# Mutational analysis of a nanobody against MlaB

The target was MlaB of *Haemophilus influenzae*, a component of an intermembrane phospholipid transport system. Its binding site was largely helical, with hydrophobic and charged side chains and adjoining loops. All structures, and all judgements of whether a mutation strengthened, weakened or preserved binding, were computed rather than measured.

Target sequence: MLNWDLQKNNDKITLFLFGELSRSTLLPMWQQRGVFLSASTLDKTIVEWNLSDLQHIDSAGFAALCDFLRECQKLNKTVRLVYPPKQLLTLADLFGLSDWIANFI

Starting nanobody sequence: EVQLVESGGGLVQPGGSLTLSCAASGFTSPIAFMAWYRQAPGKKRELVAFISLYGSTIYMDSVKGRFTISRDNAKNSVYLQMNSLRAEDTAVYYCAALDLSQDLLSWGQGTLVTVSS

This is the structural model for those sequences.
């Protein structure tokens, strides 16, 4: 239901999310966060989250994504979200985080 | 049943400080985040500060450097230290939480903070 992939290029790391990021799917990715959010894994200055294949997100998934984004910021990365689904933007508005999310787009 | 109970509101002079507390009970799953919102008369409810399960924090620009959110995971409690208070900080402050099993935020009843000279 949820798959993710990490690709490294010269100056950029791209994390791809596929399928559904929700309360029912997020736990395996959440448990691995110490690996893919580590300073040793995130060894480029730009970290991009590509959401073009993310078909569904709920409020638990949104909270987890916010955590991932903030952790990348704490590692002093330039963080980007590309192809955010409409559901993500709606959830950002519901939580009052629209301005914060817009900083990554 | 899930309950969030705020305390610490009151009347304070400009430049003063208050600490808000919120105790959460009845959650059966880890709390993904806790947050403080506020609503001034005639205004929309707005996020003030957010703290994740990791301890990552997000603040609205108007409170950065003056307010600090923290949480005690053992007590399922969240705190808001408010320093250098201004008249525009006058509002009802609400604690909110989302655990991994919920679709919607759980809300407290609110605590009033009044900043006036």
């Amino acid at each position: 239901m949820l798959n993710w992939d990490l690709q490294k290029n010269n100056d950029k790391i791209t994390l791809f999310l596929f399928g559904e990021l929700s309360r029912s799917t997020l736990l395996p990715m959440w448990q691995q966060r110490g690996v893919f959010l580590s300073a040793s894994t995130l060894d480029k200055t730009i970290v991009e989250w590509n959401l073009s294949d993310l078909q569904h997100i709920d409020s638990a998934g949104f909270a987890a994504l916010c955590d991932f984004l903030r952790e990348c910021q704490k590692l002093n990365k330039t963080v980007r979200l590309v192809y955010p689904p409409k559901q993500l933007l709606t959830l950002a508005d519901l939580f009052g985080l629209s301005d914060w999310i817009a900083n990554f787009i | 049943e899930v309950q969030l109970v705020e305390s610490g509101g009151g009347l304070v002079q400009p430049g003063g400080s208050l600490t808000l507390s919120c105790a959460a009970s009845g959650f059966t799953s880890p709390i993904a985040f806790m947050a403080w919102y506020r609503q001034a008369p005639g205004k929309k409810r707005e996020l003030v500060a957010f703290i994740s399960l990791y301890g990552s924090t997000i603040y609205m620009d108007s409170v950065k450097g003056r307010f600090t959110i923290s949480r005690d995971n053992a007590k399922n409690s969240v705190y808001l230290q408010m320093n250098s208070l201004r008249a525009e900080d006058t509002a009802v402050y609400y604690c909110a939480a989302l655990d991994l099993s919920q679709d919607l935020l759980s809300w407290g009843q609110g605590t009033l903070v009044t900043v006036s000279s």

Residues were numbered sequentially along each chain, not by an antibody scheme. Initially, binder Phe33, Leu98 and Leu105 lay against target Phe95, whose backbone formed a hydrogen bond with binder Tyr37, while CDR2 met target Asp67, Arg70, Leu97 and Trp100. Each trial was compared with its parent, the best design up to that point.

## Trial 1: S101W

S101W seemed not to matter for predicted binding. In CDR3, Ser101 had only grazed target Arg23, whereas tryptophan rested against it and added a backbone hydrogen bond. These contacts brought no evident advantage, and serine was retained.

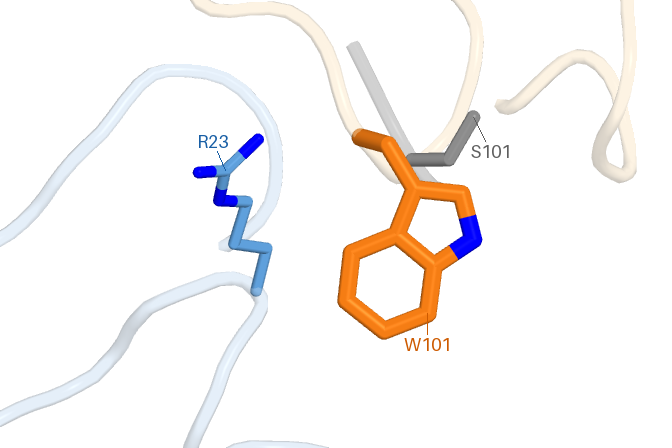
S101W beside target Arg23, with the old side chain in gray, the new one in orange and the target in blue. Only one of the repeated predictions is pictured each time, with dashes for its possible hydrogen bonds; the text follows the consensus of the predictions, so the two can differ.

## Trial 2: Y54G/I58Y/S101D

In silico, the affinity of Y54G/I58Y/S101D declined relative to the parent. In CDR2, Tyr54 had contacted target Asp67, and Ile58 target Leu97 and Trp100. The variant could not be placed reliably on MlaB, so contacts could not explain the decline. None of the mutations was carried forward.

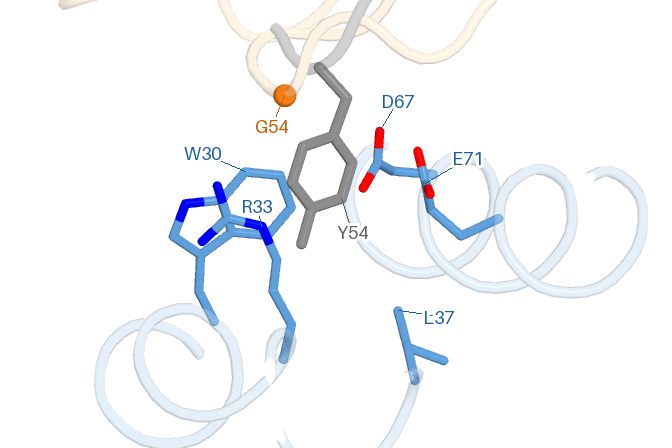
Y54G with target Trp30, Arg33, Asp67 and Glu71.

## Trial 3: A32L/S52T/Y54G

Predicted binding after A32L/S52T/Y54G was far better, and this variant became the parent. In CDR1, Ala32 had scarcely reached target Ala63, whereas leucine packed against target Ala60. In CDR2, Thr52 kept serine's hydrogen bond to target Asp67 and added packing, while Gly54 gave up tyrosine's close contact with that aspartate. Binder Phe50 also reached target Cys66. Fuller nonpolar packing and reduced crowding may both have helped, but no mutation was isolated.

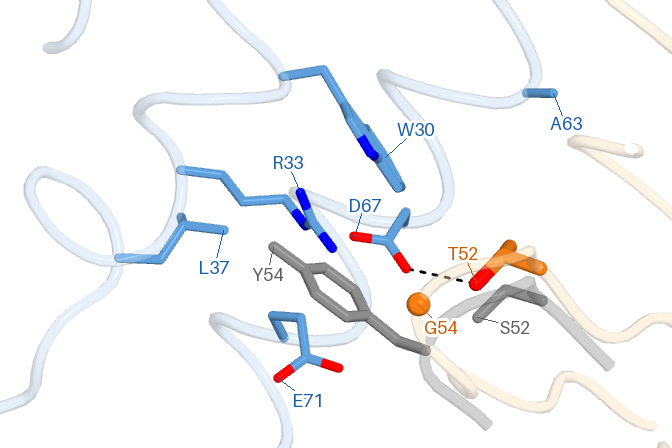
Y54G and S52T with target Trp30, Arg33, Ala63 and Asp67.

## Trial 4: D103A

The computed effect of D103A was unfavorable, and the parent was kept. In CDR3, Asp103 had formed a salt bridge with target Arg23; alanine instead made a backbone hydrogen bond to target Ser59. Binder Leu100 also lost contact with Arg23, so a looser hold on that arginine may have been costly in this parent.

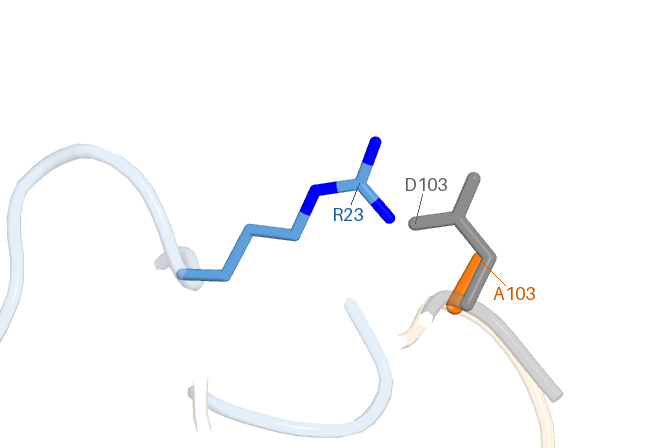
D103A beside target Arg23.

## Trial 5: D103Q

The D103Q variant was predicted to bind about equally well and was not adopted. Glutamine likewise exchanged the salt bridge for a backbone hydrogen bond to target Ser59, but binder Leu100 stayed against target Arg23. A negative charge at position 103 therefore appeared dispensable.

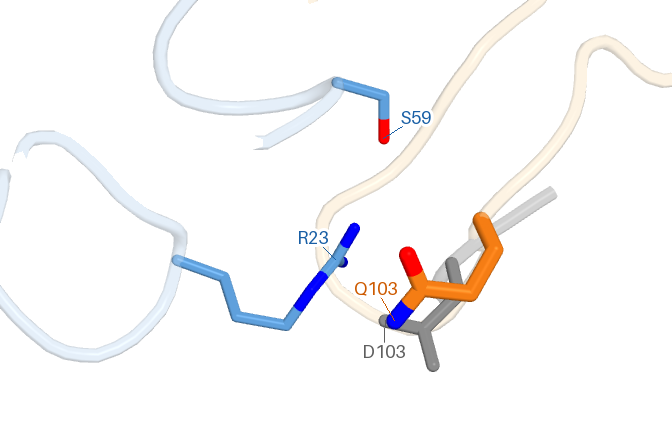
D103Q with target Arg23 and Ser59.

## Trial 6: D103E

D103E seemed to make little difference to modelled binding, leaving the parent unchanged. The longer acid preserved the salt bridge to target Arg23 and gained a backbone hydrogen bond to Ser59, but approached target Asp58. Repulsion between the carboxylates may have offset any gain.

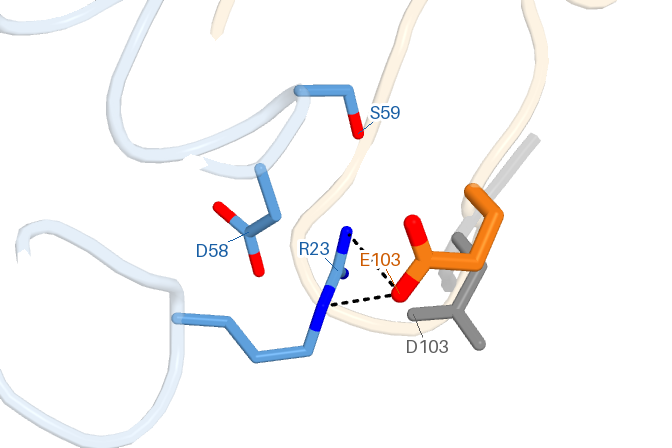
D103E with target Arg23, Asp58 and Ser59.

## Trial 7: S56W

In silico, the affinity of S56W fell far below that of the parent, and the mutation was discarded. Ser56 in CDR2 had hydrogen-bonded to target Asp67 and Glu71. No dependable complex emerged with tryptophan, which lacked the hydroxyl and was plausibly too large to fit against this helix.

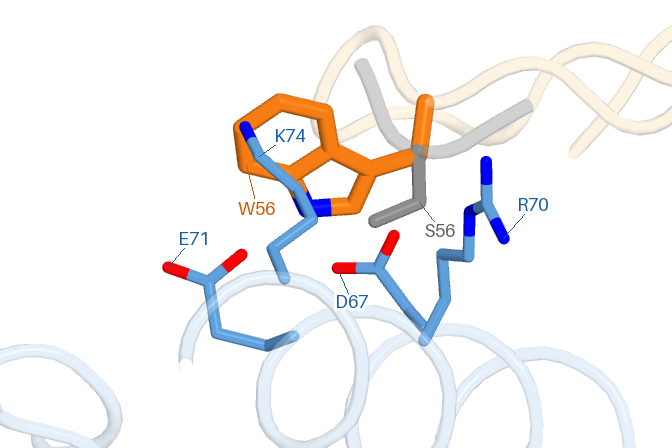
S56W with target Asp67, Arg70, Glu71 and Lys74.

## Trial 8: G54N/S56H/D103E

Predicted binding after G54N/S56H/D103E was on par with that of the parent, which was retained. Where glycine had made little contact, Asn54 met target Trp30 and hydrogen-bonded to Arg33 and Asp67. Binder His56 kept the hydrogen bond to target Glu71, though not to Asp67, and Glu103 maintained the salt bridge to target Arg23. Moderately larger CDR2 side chains thus seemed acceptable in this combination, perhaps because they could bond with their charged neighbors.

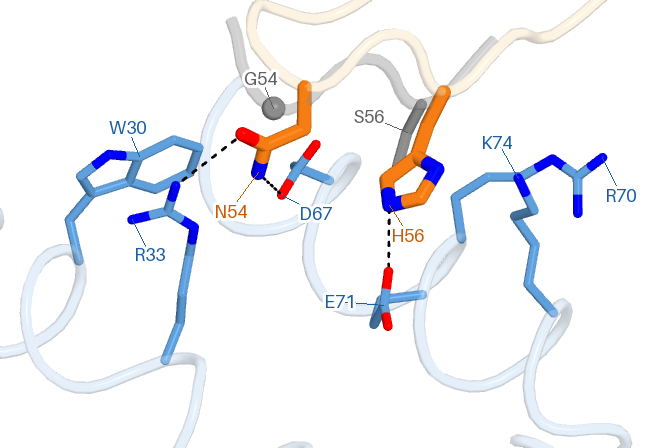
S56H and G54N with target Trp30, Arg33, Asp67 and Glu71.

## Trial 9: Q102S

The computed effect of Q102S was slightly favorable, and it was carried forward. Gln102 in CDR3 had only brushed target Arg23, whereas serine made a backbone hydrogen bond to it. The smaller residue may have let the loop settle closer, although contacts elsewhere also shifted.

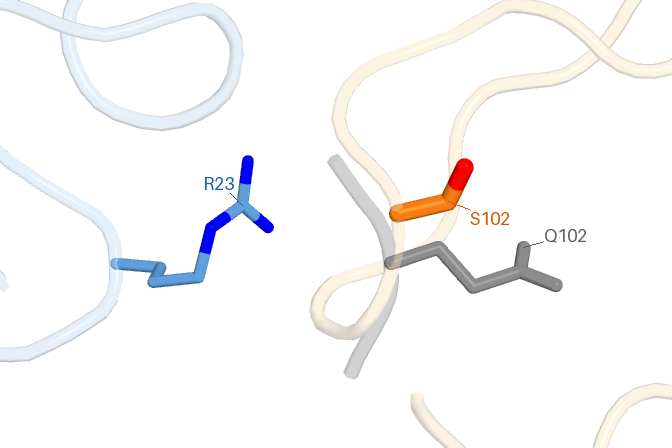
Q102S beside target Arg23.

## Trial 10: T52K/G54V/D103Y

The T52K/G54V/D103Y variant was predicted to bind far worse and was set aside. It removed the Thr52 hydroxyl that had bonded to target Asp67, added a branched side chain at nearby position 54, and eliminated the charge that had paired Asp103 with target Arg23. Without a trustworthy model of the complex, the cause remained unresolved.

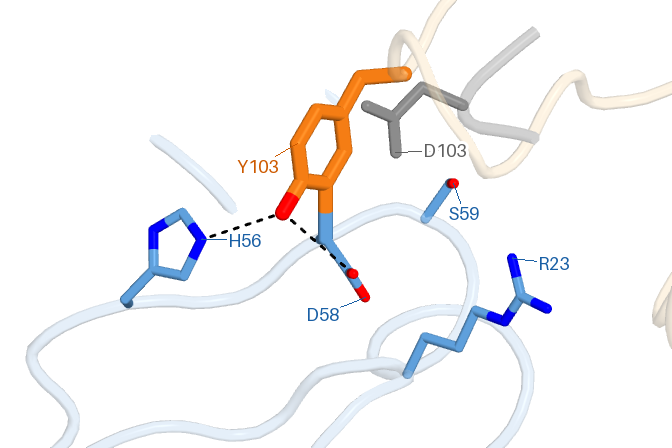
D103Y with target Arg23, His56, Asp58 and Ser59.

## Trial 11: I58K/D99E/D103A

I58K/D99E/D103A seemed to help predicted binding, and all three mutations entered the parent. Lys58 kept isoleucine's contact with target Trp100 and also reached Arg70, presumably through its long hydrocarbon stem. Binder Asp99 had grazed target Arg23, while glutamate found no stable partner. Ala103 again traded the salt bridge for a backbone hydrogen bond to target Ser59, also removing a like charge near target Asp58. Elsewhere, binder Leu32 gained contacts with target Trp30, Ala63 and Ala64. Since D103A alone had been unfavorable, its effect was apparently outweighed or depended on its surroundings.

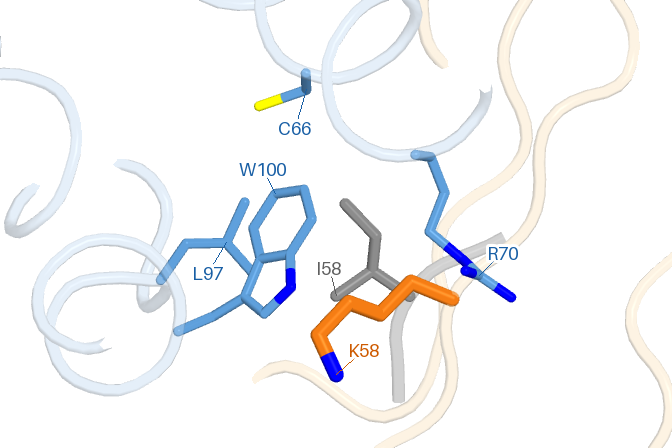
I58K with target Cys66, Arg70, Leu97 and Trp100.

## Trial 12: G54F/L100E/A103D

In silico, the affinity of G54F/L100E/A103D dropped steeply, and the parent stood. No reliable binding geometry was obtained. Phenylalanine may have crowded the space beside target Trp30 and Asp67, and glutamate was probably a poor substitute for binder Leu100 against hydrophobic target Leu26, but these effects were not separated.

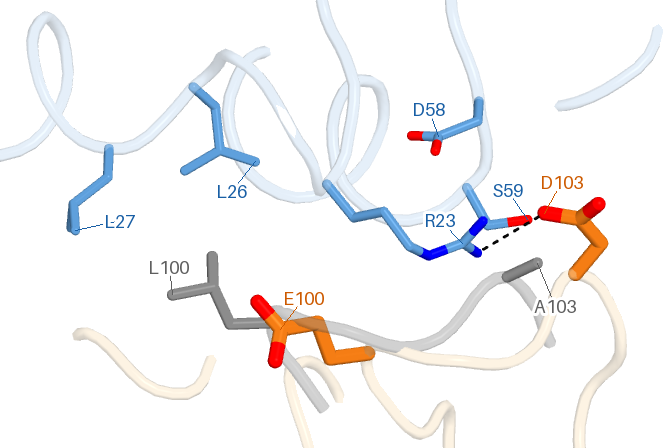
A103D and L100E with target Arg23, Leu26, Leu27 and Ser59.

## Trial 13: K58Y

Predicted binding after K58Y was better than that of the parent, and tyrosine was adopted. It preserved lysine's contacts with target Arg70 and Trp100 and added Leu97. The ring likely suited this partly hydrophobic surface while avoiding a positive charge beside arginine. Tyr58 had also been present in the unfavorable second trial, illustrating how a different background or accompanying mutations could mask a useful residue.

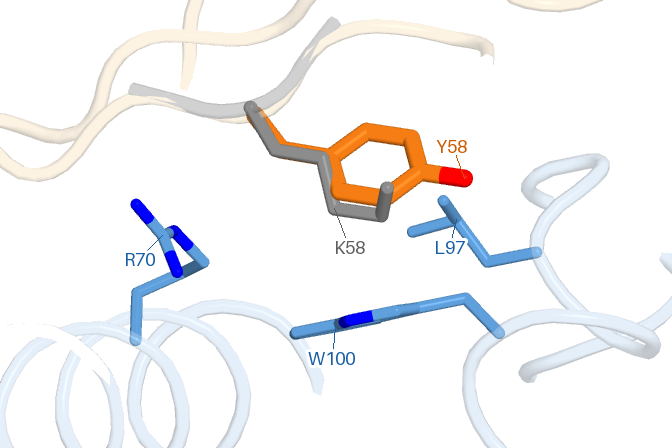
K58Y with target Arg70, Leu97 and Trp100.

## Trial 14: G54M/S56R/L98Y

The computed effect of G54M/S56R/L98Y was strongly unfavorable, and the variant was dropped. Binder Gly54 had lain near target Trp30, Ser56 had bonded to target Asp67 and Glu71, and Leu98 in CDR3 had rested on target Ser59 and Ala60. Every replacement was larger, suggesting crowding, but the modelled complex was too uncertain to confirm this.

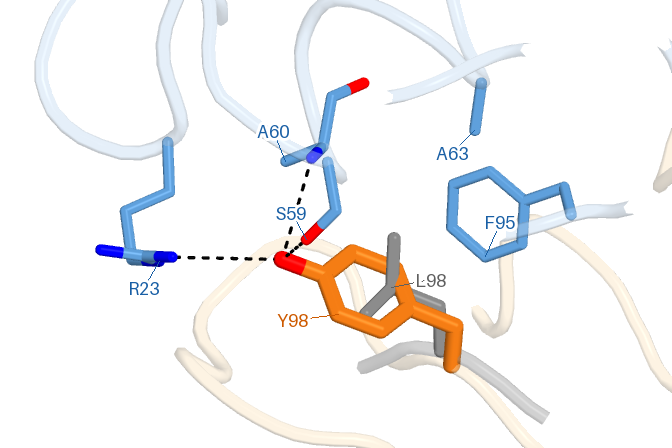
L98Y with target Ser59, Ala60, Ala63 and Phe95.

## Trial 15: A103D

The A103D variant was expected to bind about as well as the parent, so alanine stayed. Aspartate restored the salt bridge to target Arg23 and kept the backbone hydrogen bond to Ser59, but also lay against target Asp58. That neighboring acid may have cancelled the attraction in this background.

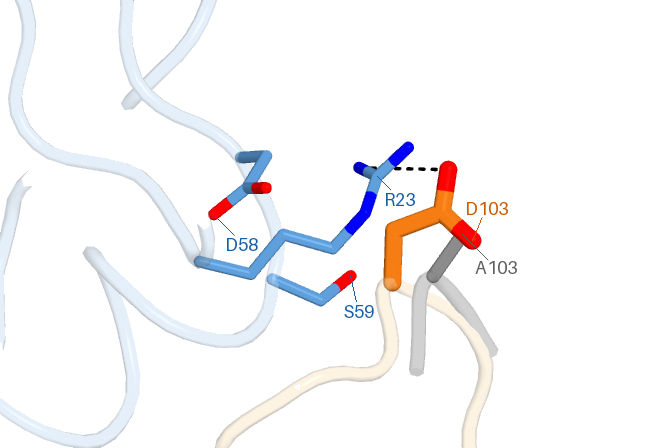
A103D with target Arg23, Asp58 and Ser59.

## A32L/S52T/Y54G/I58Y/D99E/Q102S/D103A

The best design overall was that of trial 13. It was predicted to bind far better than the starting nanobody, with a confidently modelled interface.

Final sequence: EVQLVESGGGLVQPGGSLTLSCAASGFTSPILFMAWYRQAPGKKRELVAFITLGGSTYYMDSVKGRFTISRDNAKNSVYLQMNSLRAEDTAVYYCAALELSSALLSWGQGTLVTVSS

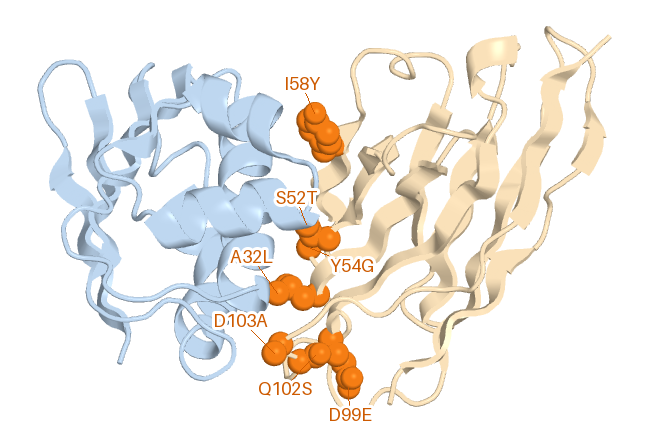
The final complex, with MlaB in pale blue, the nanobody in pale orange and side chains that differed from the start as orange spheres.

The predictions favored a binder that covered the site's nonpolar surfaces with leucines and aromatic rings. Binder Leu32 lay on target Trp30, Ala60, Ala63 and Ala64, and binder Phe33, Tyr37 and Leu105 gathered around target Phe95. Binder Phe50 and Tyr58 covered target Arg70, Leu97 and Trp100, with tyrosine preferred to lysine at position 58. In CDR3, Leu98 met target Ser59 and Ala60, and Leu100 met target Leu26 and Leu27.

Opposite the acidic target residues Asp67 and Glu71, the predictions favored small hydrogen-bond donors, Thr52 and Ser56, with glycine at position 54; Asn54 and His56 were tolerated in combination. Near target Arg23, serine at binder position 102 was slightly preferred, while a salt bridge from position 103 offered no consistent advantage. The clearest residue to avoid was tryptophan at position 56. Lys52, Arg56, Tyr98, Glu100, Tyr103 and valine, phenylalanine or methionine at position 54 also warranted caution in the binder, although they were tested only alongside other mutations.